# Reading a nanobody interface on a DUF424 protein

The target is a DUF424 domain-containing protein from unclassified Candidatus Micrarchaeota, and the binder is a nanobody, numbered sequentially along its chain. All structures and outcomes here are computed predictions, not measurements.

Target sequence: MYAKLHEKDYKGFKRRVVAVCDAKLLGKIFESNGHVLDLKAYRSFYEGERVTVTRLGEMLEGIENVNLIGEKSIEAASKHIKVSLEKARIIGGVPHLQYYKL

Starting nanobody: EVQLVESGGGLVQPGGSLRLSCAASGGTGGISSIGWFRQAPGKEREFVAAIYLRLGRDAYADSVKGRFTISADNSKNTAYLQMNSLKPEDTAVYYCAKDGGGAPNDWGQGTLVTVSS

Here is the predicted structure of the unmutated complex.
Amino acid sequence: MYAKLHEKDYKGFKRRVVAVCDAKLLGKIFESNGHVLDLKAYRSFYEGERVTVTRLGEMLEGIENVNLIGEKSIEAASKHIKVSLEKARIIGGVPHLQYYKL
Amino acid sequence: EVQLVESGGGLVQPGGSLRLSCAASGGTGGISSIGWFRQAPGKEREFVAAIYLRLGRDAYADSVKGRFTISADNSKNTAYLQMNSLKPEDTAVYYCAKDGGGAPNDWGQGTLVTVSS
């Protein structure tokens, strides 16, 4: 799987998001019920370093915001943080789970 | 590479039941999910159901919730779609796909389901 840390400055605060995606889904487009998951257009948001479950756990340390695509990515993240698949949106048979702290 | 073969399609009356099979040649070891999609004549292919093999969970399109059940038997490398309370609107070619069907080789050949009185 691939993971990428994103940092943004917002009015003096750093907001961090770890984006995680199953490697075999990158560069593909999934669609159902008028919803689109375009991993061709958004490839660079997810394609950071190739990670193991252990390395992903290191990247998730102190992270409050995640964006997870695919079963392998969600399973790996669930070993390190409390995520719920019930909150995932299924697009073209692919789960997309977002968790952001306000 | 893993290939998927659908079977179990046929003609059934409204309110009837049918079970589709999706057999994975070469096993399921490289597969994250197996899903069912359908395409009616002149319509776009639509998602029906998926089973997530690592999470042990499933998902359904709203139009089939409560009527269809997806399952998998790892000893047979096969996923099943149990279709109950069938309606004429369920008439379509049903395809199974691995990992969301994002690549051409992710798809099976299809099996026809006709629901008609």
């Amino acid at each position: 799987m691939y993971a990428k840390l994103h940092e943004k400055d917002y009015k003096g605060f750093k907001r961090r998001v770890v984006a995680v995606c199953d490697a075999k889904l990158l560069g593909k487009i999934f669609e159902s019920n008028g919803h689109v998951l375009d991993l061709k257009a958004y490839r660079s948001f997810y394609e950071g370093e190739r990670v193991t479950v252990t390395r992903l756990g290191e990247m998730l340390e102190g992270i409050e915001n995640v964006n997870l695509i695919g079963e392998k990515s969600i399973e790996a993240a669930s070993k390190h943080i409390k995520v719920s698949l019930e909150k995932a949106r299924i697009i073209g048979g692919v789960p997309h789970l977002q968790y952001y702290k306000l | 590479e893993v290939q998927l073969v659908e079977s179990g399609g046929g003609l059934v009356q409204p309110g009837g039941s049918l079970r589709l099979s999706c057999a994975a040649s070469g096993g399921t070891g490289g597969i994250s999910s197996i899903g069912w999609f359908r395409q009616a004549p002149g319509k776009e292919r639509e998602f029906v159901a998926a089973i997530y093999l690592r999470l042990g969970r499933d998902a359904y399109a709203d139009s089939v919730k409560g009527r269809f059940t997806i399952s998998a038997d790892n000893s047979k490398n096969t996923a099943y779609l149990q279709m109950n309370s069938l309606k004429p609107e369920d008439t379509a070619v049903y395809y199974c796909a691995k990992d969301g069907g994002g690549a051409p080789n992710d798809w099976g050949q299809g099996t026809l389901v006709t629901v008609s009185s």

How does the starting design sit? In its CDR2 loop, Y52 and L55 lie against the target's helical E71, while R54 and R57 form salt bridges with the target's E75 and E86. Framework residues F37 and F47 cover the target's I90, G92 and G93, and CDR1 and CDR3 reach the target's K24.

Each step mutates the parent, meaning the best design so far. Mutations always refer to the binder.

## 1. R57E

R57 in CDR2 rests on the target's L85 and E86, pairing with the latter's charge. Would the R57E variant be expected to bind less well than the parent?

Yes, much weaker binding is predicted, and no reliable pose emerges. Glutamate probably turns attraction to E86 into repulsion.

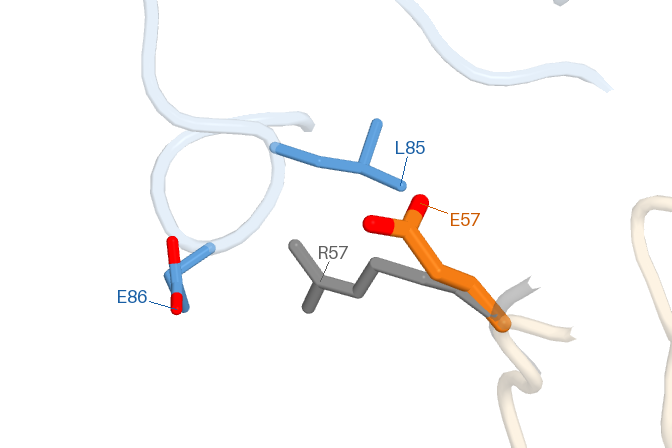
R57E overlaid on the parent's pose near target L85 and E86, with the old side chain gray, the new one orange and the target blue. Each close-up shows one of several predicted models, with close polar atoms joined by dashes; the text follows the consensus of the predictions, so the two can differ.

## 2. Y52F+L55F+G101A

Y52 touches the target's E71 and P95 and hydrogen-bonds to its G93 backbone. L55 meets target E71, E75 and L85, while G101 in CDR3 grazes target F30. Would you expect these mutations to destabilise the complex?

No, it is likely stabilised, and this variant becomes the parent. F52 gives up the hydrogen bond but adds target L85 and I90, F55 rests on L85, and A101 makes only glancing contacts. The pose shifts, letting binder S32 and S33 hydrogen-bond to target E71. Phenyl rings plausibly suit this hydrophobic patch, though no single mutation can be credited.

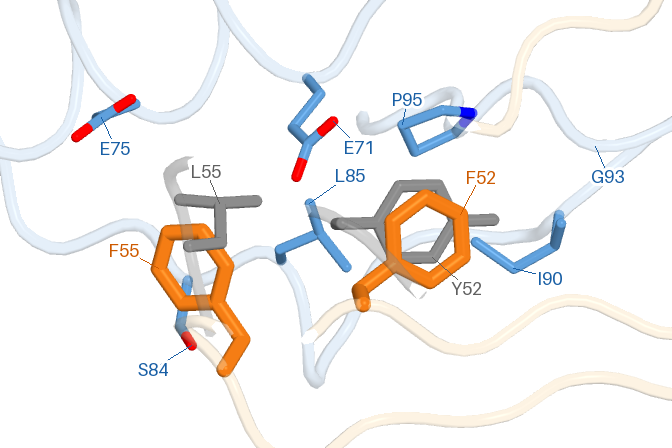
Y52F+L55F beside target E71, L85, I90 and P95.

## 3. S32D+F52W+D99S

Binder S32 in CDR1 hydrogen-bonds to target E71, F52 sits on the hydrophobic patch, and D99 in CDR3 brushes target K24 and E71. If I introduce these mutations, does predicted binding go down?

Yes, predicted binding drops sharply, with no dependable pose. Aspartate may repel E71, or tryptophan may crowd the patch.

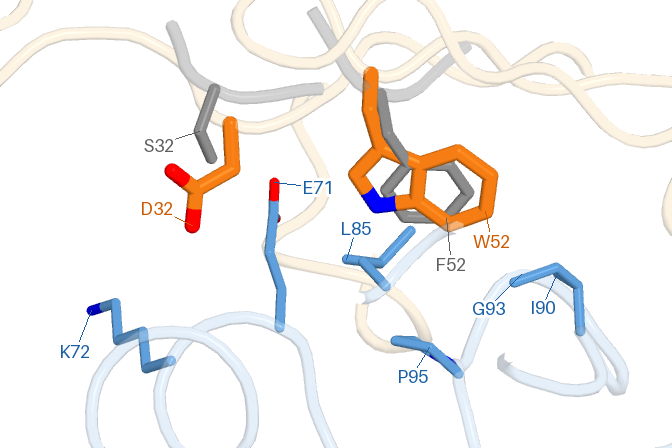
F52W+S32D overlaid on the parent's pose near target E71, I90 and P95.

## 4. R54S

R54 in CDR2 forms a salt bridge with target E75. Does R54S make the binder less effective?

Yes, it is predicted to be less effective. S54 bonds to target E71 through its backbone, but the pose moves and binder S32 and S33 lose their bonds to E71. The salt bridge may help hold the binder in position.

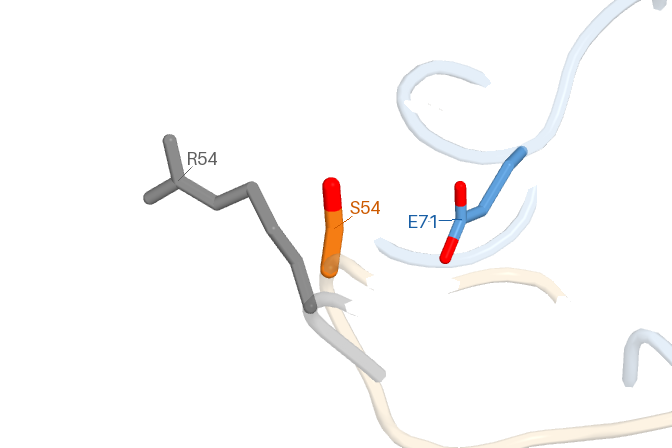
R54S near target E71, with the parent overlaid on the variant's pose.

## 5. G30S+F55L+R57L

G30 in CDR1 has no lasting contact, and F55 touches target L85. In this parent, R57 hydrogen-bonds to the target backbone at L85, E86 and A88. Can you tell me whether these mutations damage the interface?

Yes, predicted binding suffers badly, and the pose is uncertain. Leucine's side chain cannot make R57's hydrogen bonds, though the other mutations may contribute.

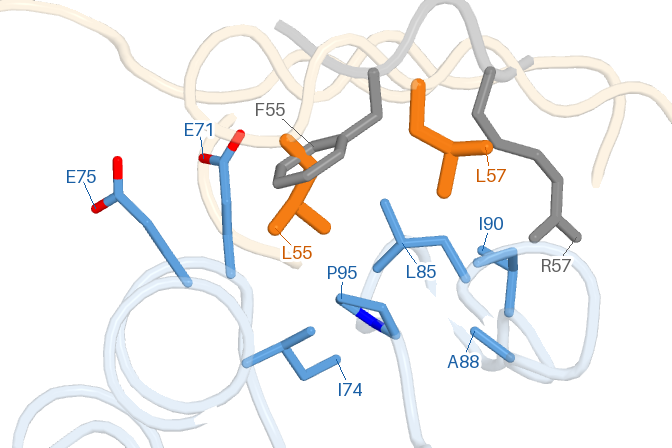
F55L+R57L among target E71, L85, A88 and I90.

## 6. S32N+S33K+R57V

Both CDR1 serines bond to target E71, and R57 holds the target backbone around E86. Would this variant be expected to bind less well than the parent?

Yes, far weaker binding is predicted, without a credible pose. Lysine might seem suited to E71, but any benefit is apparently outweighed when both polar anchors change together.

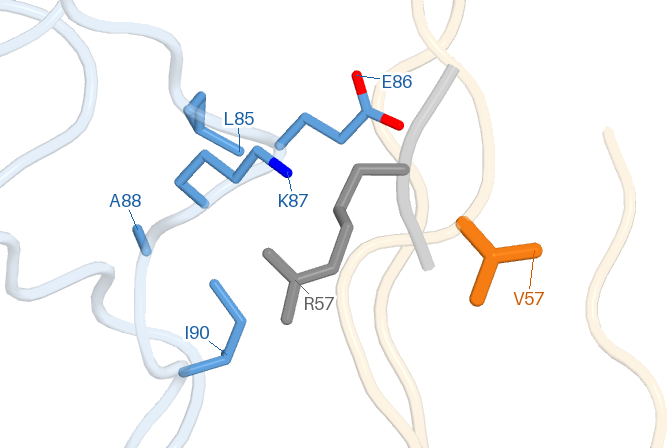
R57V overlaid on the parent's pose near target L85, E86 and A88.

## 7. G30S+S32F+R57L

G30 has no regular partner, binder S32 bonds to target E71, and R57 bonds to the target backbone. Would you expect this combination to destabilise the complex?

Yes, it is likely much less stable, and no convincing pose is found. Hydrophobic side chains replace hydrogen-bond donors at 32 and 57, which may explain the loss.

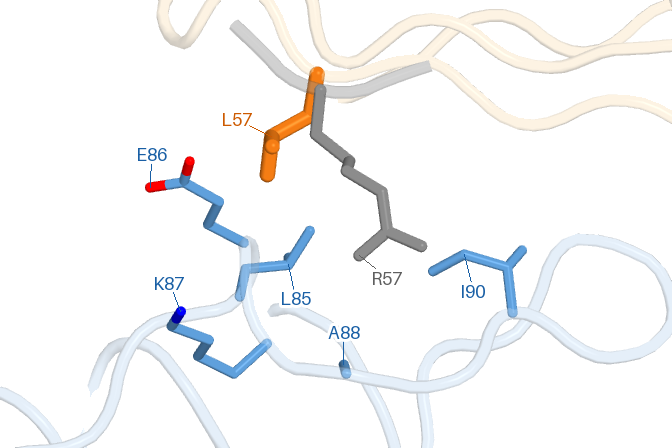
R57L overlaid on the parent's pose beside target E86, A88 and I90.

## 8. S32Y+S33R+F52V

The serines engage target E71, while F52 covers target E71, L85, I90 and P95. If I introduce these mutations, does predicted binding fall?

Yes, predicted binding falls steeply, leaving the placement unresolved. Bulky CDR1 residues may not fit beside E71, and valine may leave the patch underfilled.

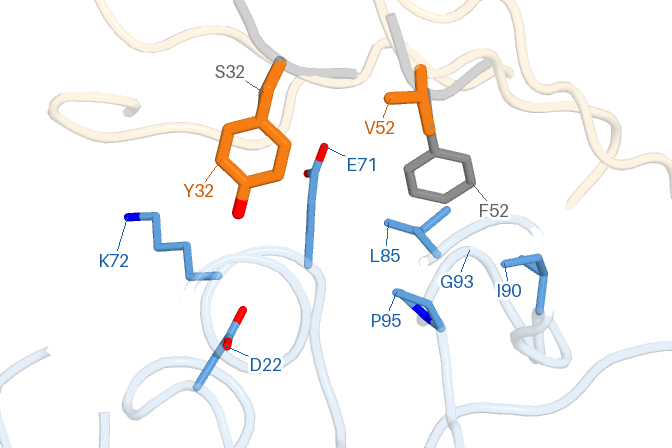
F52V+S32Y overlaid on the parent's pose near target E71, I90 and P95.

## 9. R57L

Besides its bonds to the target backbone, R57 leans on target E86 and I90. Does R57L alone make the binder less effective?

Yes, it is predicted to be far less effective, with no trustworthy pose. This mutation could by itself account for steps 5 and 7. Backbone carbonyls and an acidic neighbour probably favor arginine's charged, hydrogen-donating tip.

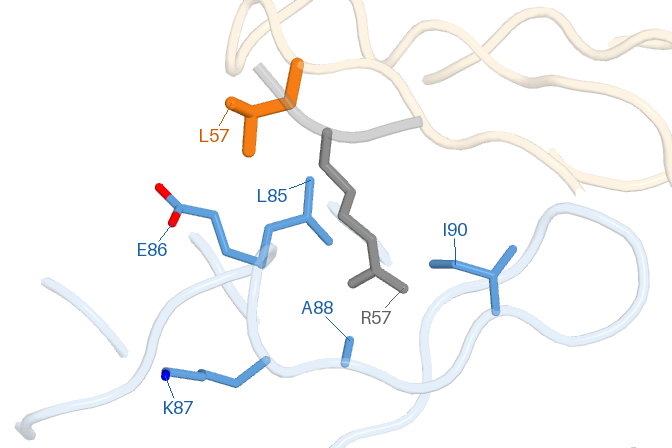
R57L beside target L85, E86, A88 and I90.

## 10. R54N

R54 pairs with E75 on the target helix. Can you tell me whether R54N harms the interface?

Yes, predicted binding suffers greatly, and no pose is well supported. Like serine, asparagine lacks the charge and reach for that salt bridge. The contacts do not explain why it fares worse than serine.

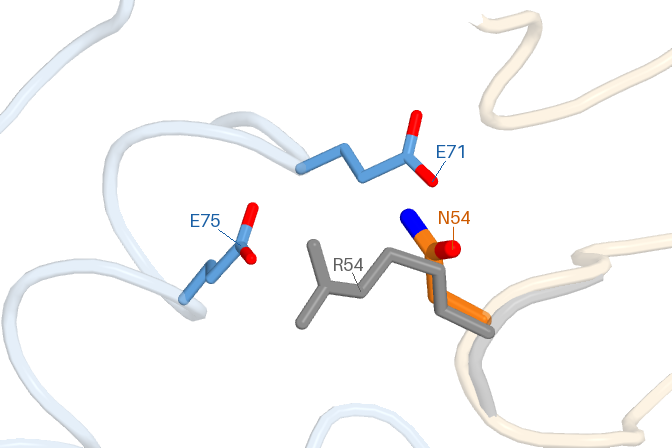
R54N overlaid on the parent's pose near target E71 and E75.

## 11. F55G

F55 lies against target L85. Would the F55G variant be expected to bind less well than the parent?

Yes, much weaker binding is predicted, with no settled pose. Glycine removes the hydrophobic contact and may also loosen CDR2.

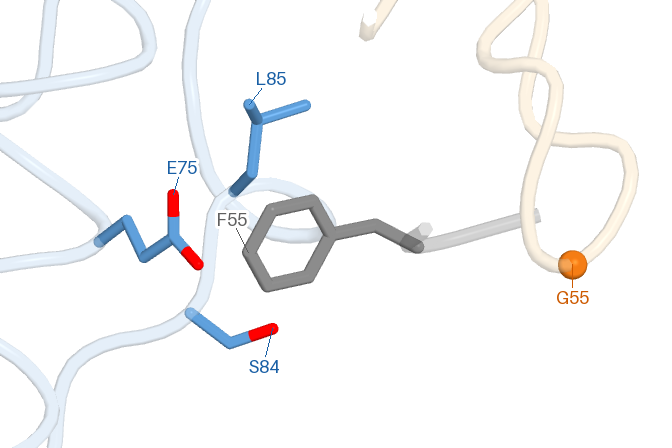
F55G overlaid on the parent's pose near target E75, S84 and L85.

## 12. F52G

F52 spans the target's E71, L85, I90 and P95. Would you expect F52G to destabilise the complex?

Yes, the complex is likely heavily destabilised, and its geometry is uncertain. Removing the ring probably leaves a gap in the middle of the interface.

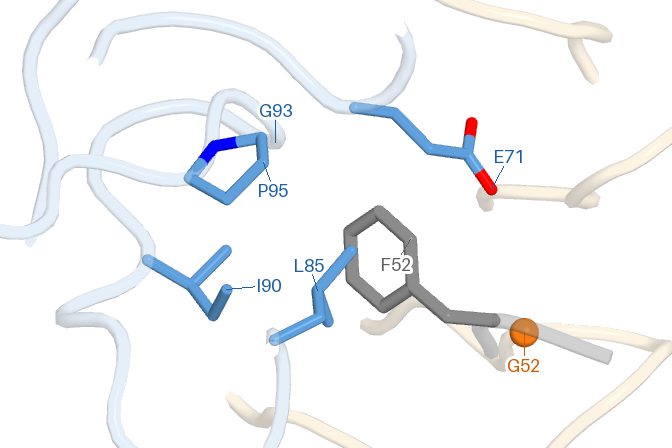
F52G overlaid on the parent's pose among target E71, L85, I90 and P95.

## 13. G102R

G102 in CDR3 only skims target F30. If I introduce G102R, does predicted binding go down?

No, predicted binding goes up, and this variant becomes the parent. R102 itself just brushes target K28. Elsewhere, F55 gains target E71, I74 and E75, while F52 loses L85 and R57 loses I90 and its bond to L85. The benefit may be indirect, since arginine's own contact does not explain it.

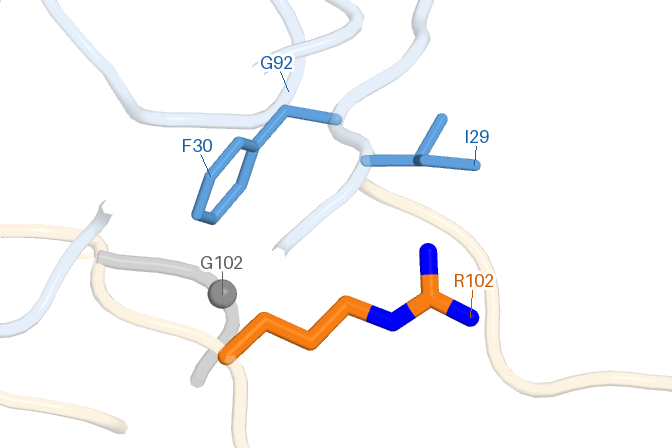
G102R near target I29, F30 and G92.

## 14. F52Y

F52 now rests on target E71, I90 and P95. Does restoring tyrosine make the binder less effective?

Yes, it is predicted to be less effective. Y52 regains the hydrogen bond to the target's G93 backbone but loses contact with E71. That bond apparently does not repay the lost packing and the cost of burying a hydroxyl.

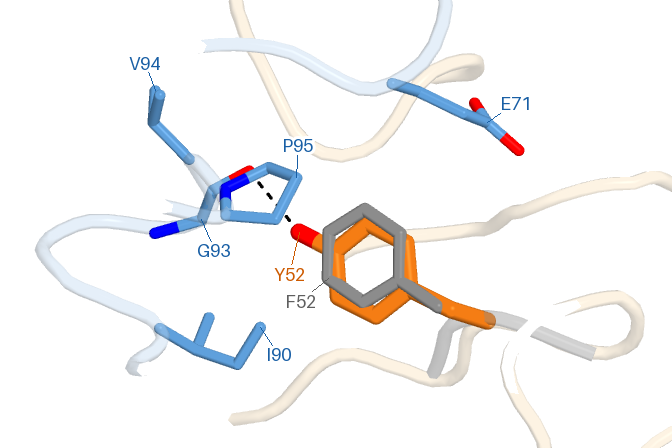
F52Y among target E71, I90, G93 and P95.

## 15. S33N

Binder S33 hydrogen-bonds to target E71. Can you tell me whether S33N damages the interface?

Yes, binding is predicted to suffer. The asparagine still touches E71 but makes no hydrogen bond, suggesting that serine's short hydroxyl side chain is better placed.

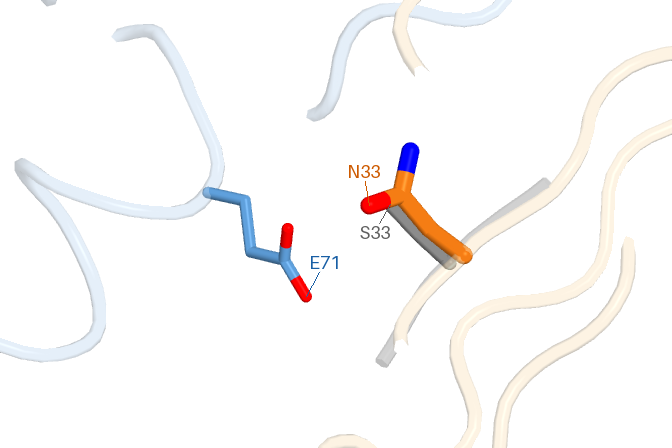
S33N beside target E71.

## 16. S33T+F52Y+R102G

S33 bonds to target E71, F52 covers target E71, I90 and P95, and R102 grazes target K28. Would this variant be expected to bind less well than the parent?

Yes, far weaker binding is predicted, and no reliable pose remains. F52Y is unfavorable alone and R102G undoes step 13, so their costs may add. Threonine's share is unknown.

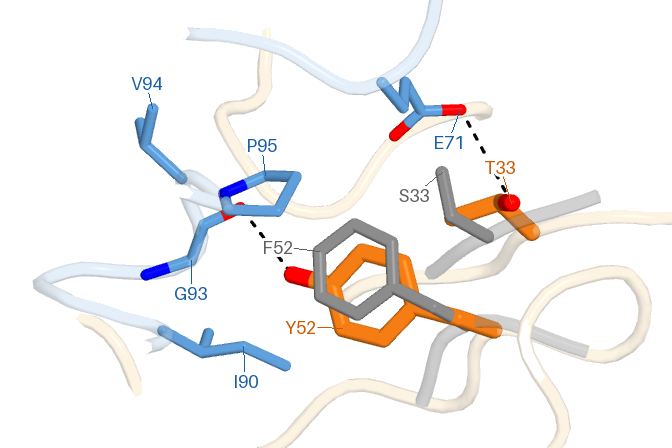
F52Y+S33T near target E71, I90 and P95.

## 17. A101G

A101 lightly touches target K24, L25 and F30. Would you expect A101G to destabilise the complex?

No, it is likely stabilised, and the mutation is kept. G101 makes no persistent contact, and binder D99 moves near the like-charged target D22, so the contacts do not explain the gain. Glycine may let CDR3 relax.

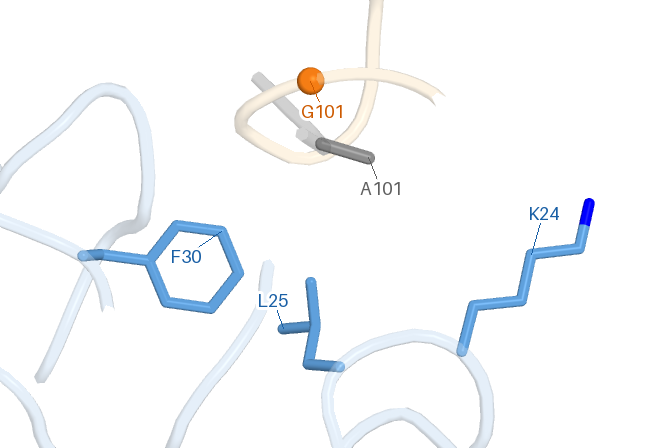
A101G near target K24, L25 and F30.

## What does this target want from a binder?

The best design comes from step 17 and carries Y52F+L55F+G102R. It is predicted to bind far better than the start, with a confidently modelled interface.

Final nanobody: EVQLVESGGGLVQPGGSLRLSCAASGGTGGISSIGWFRQAPGKEREFVAAIFLRFGRDAYADSVKGRFTISADNSKNTAYLQMNSLKPEDTAVYYCAKDGGRAPNDWGQGTLVTVSS

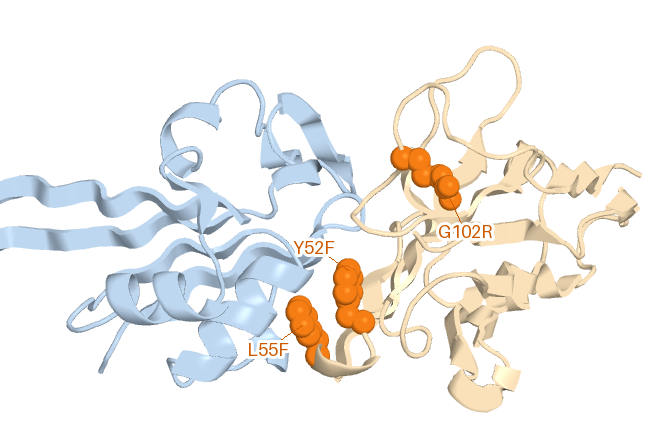
The final complex, with the target pale blue, the binder pale orange and side chains differing from the start as orange spheres.

The predictions favor an interface carried by CDR2. Phenylalanine at binder position 52 covers target I90 and P95, and another at 55 covers I74 and L85, with both touching E71. Arginine is preferred at 54, for the salt bridge to target E75, and at 57, for the target backbone at E86 and A88.

In CDR1, serines at 32 and 33 hydrogen-bond to target E71, although position 32 is never tested alone. CDR3 does best with glycine at 101 and arginine at 102, for reasons that remain unclear.

The predictions argue against replacing either CDR2 arginine with the neutral or acidic residues tried, stripping either ring, adding a hydroxyl at 52, or enlarging S33.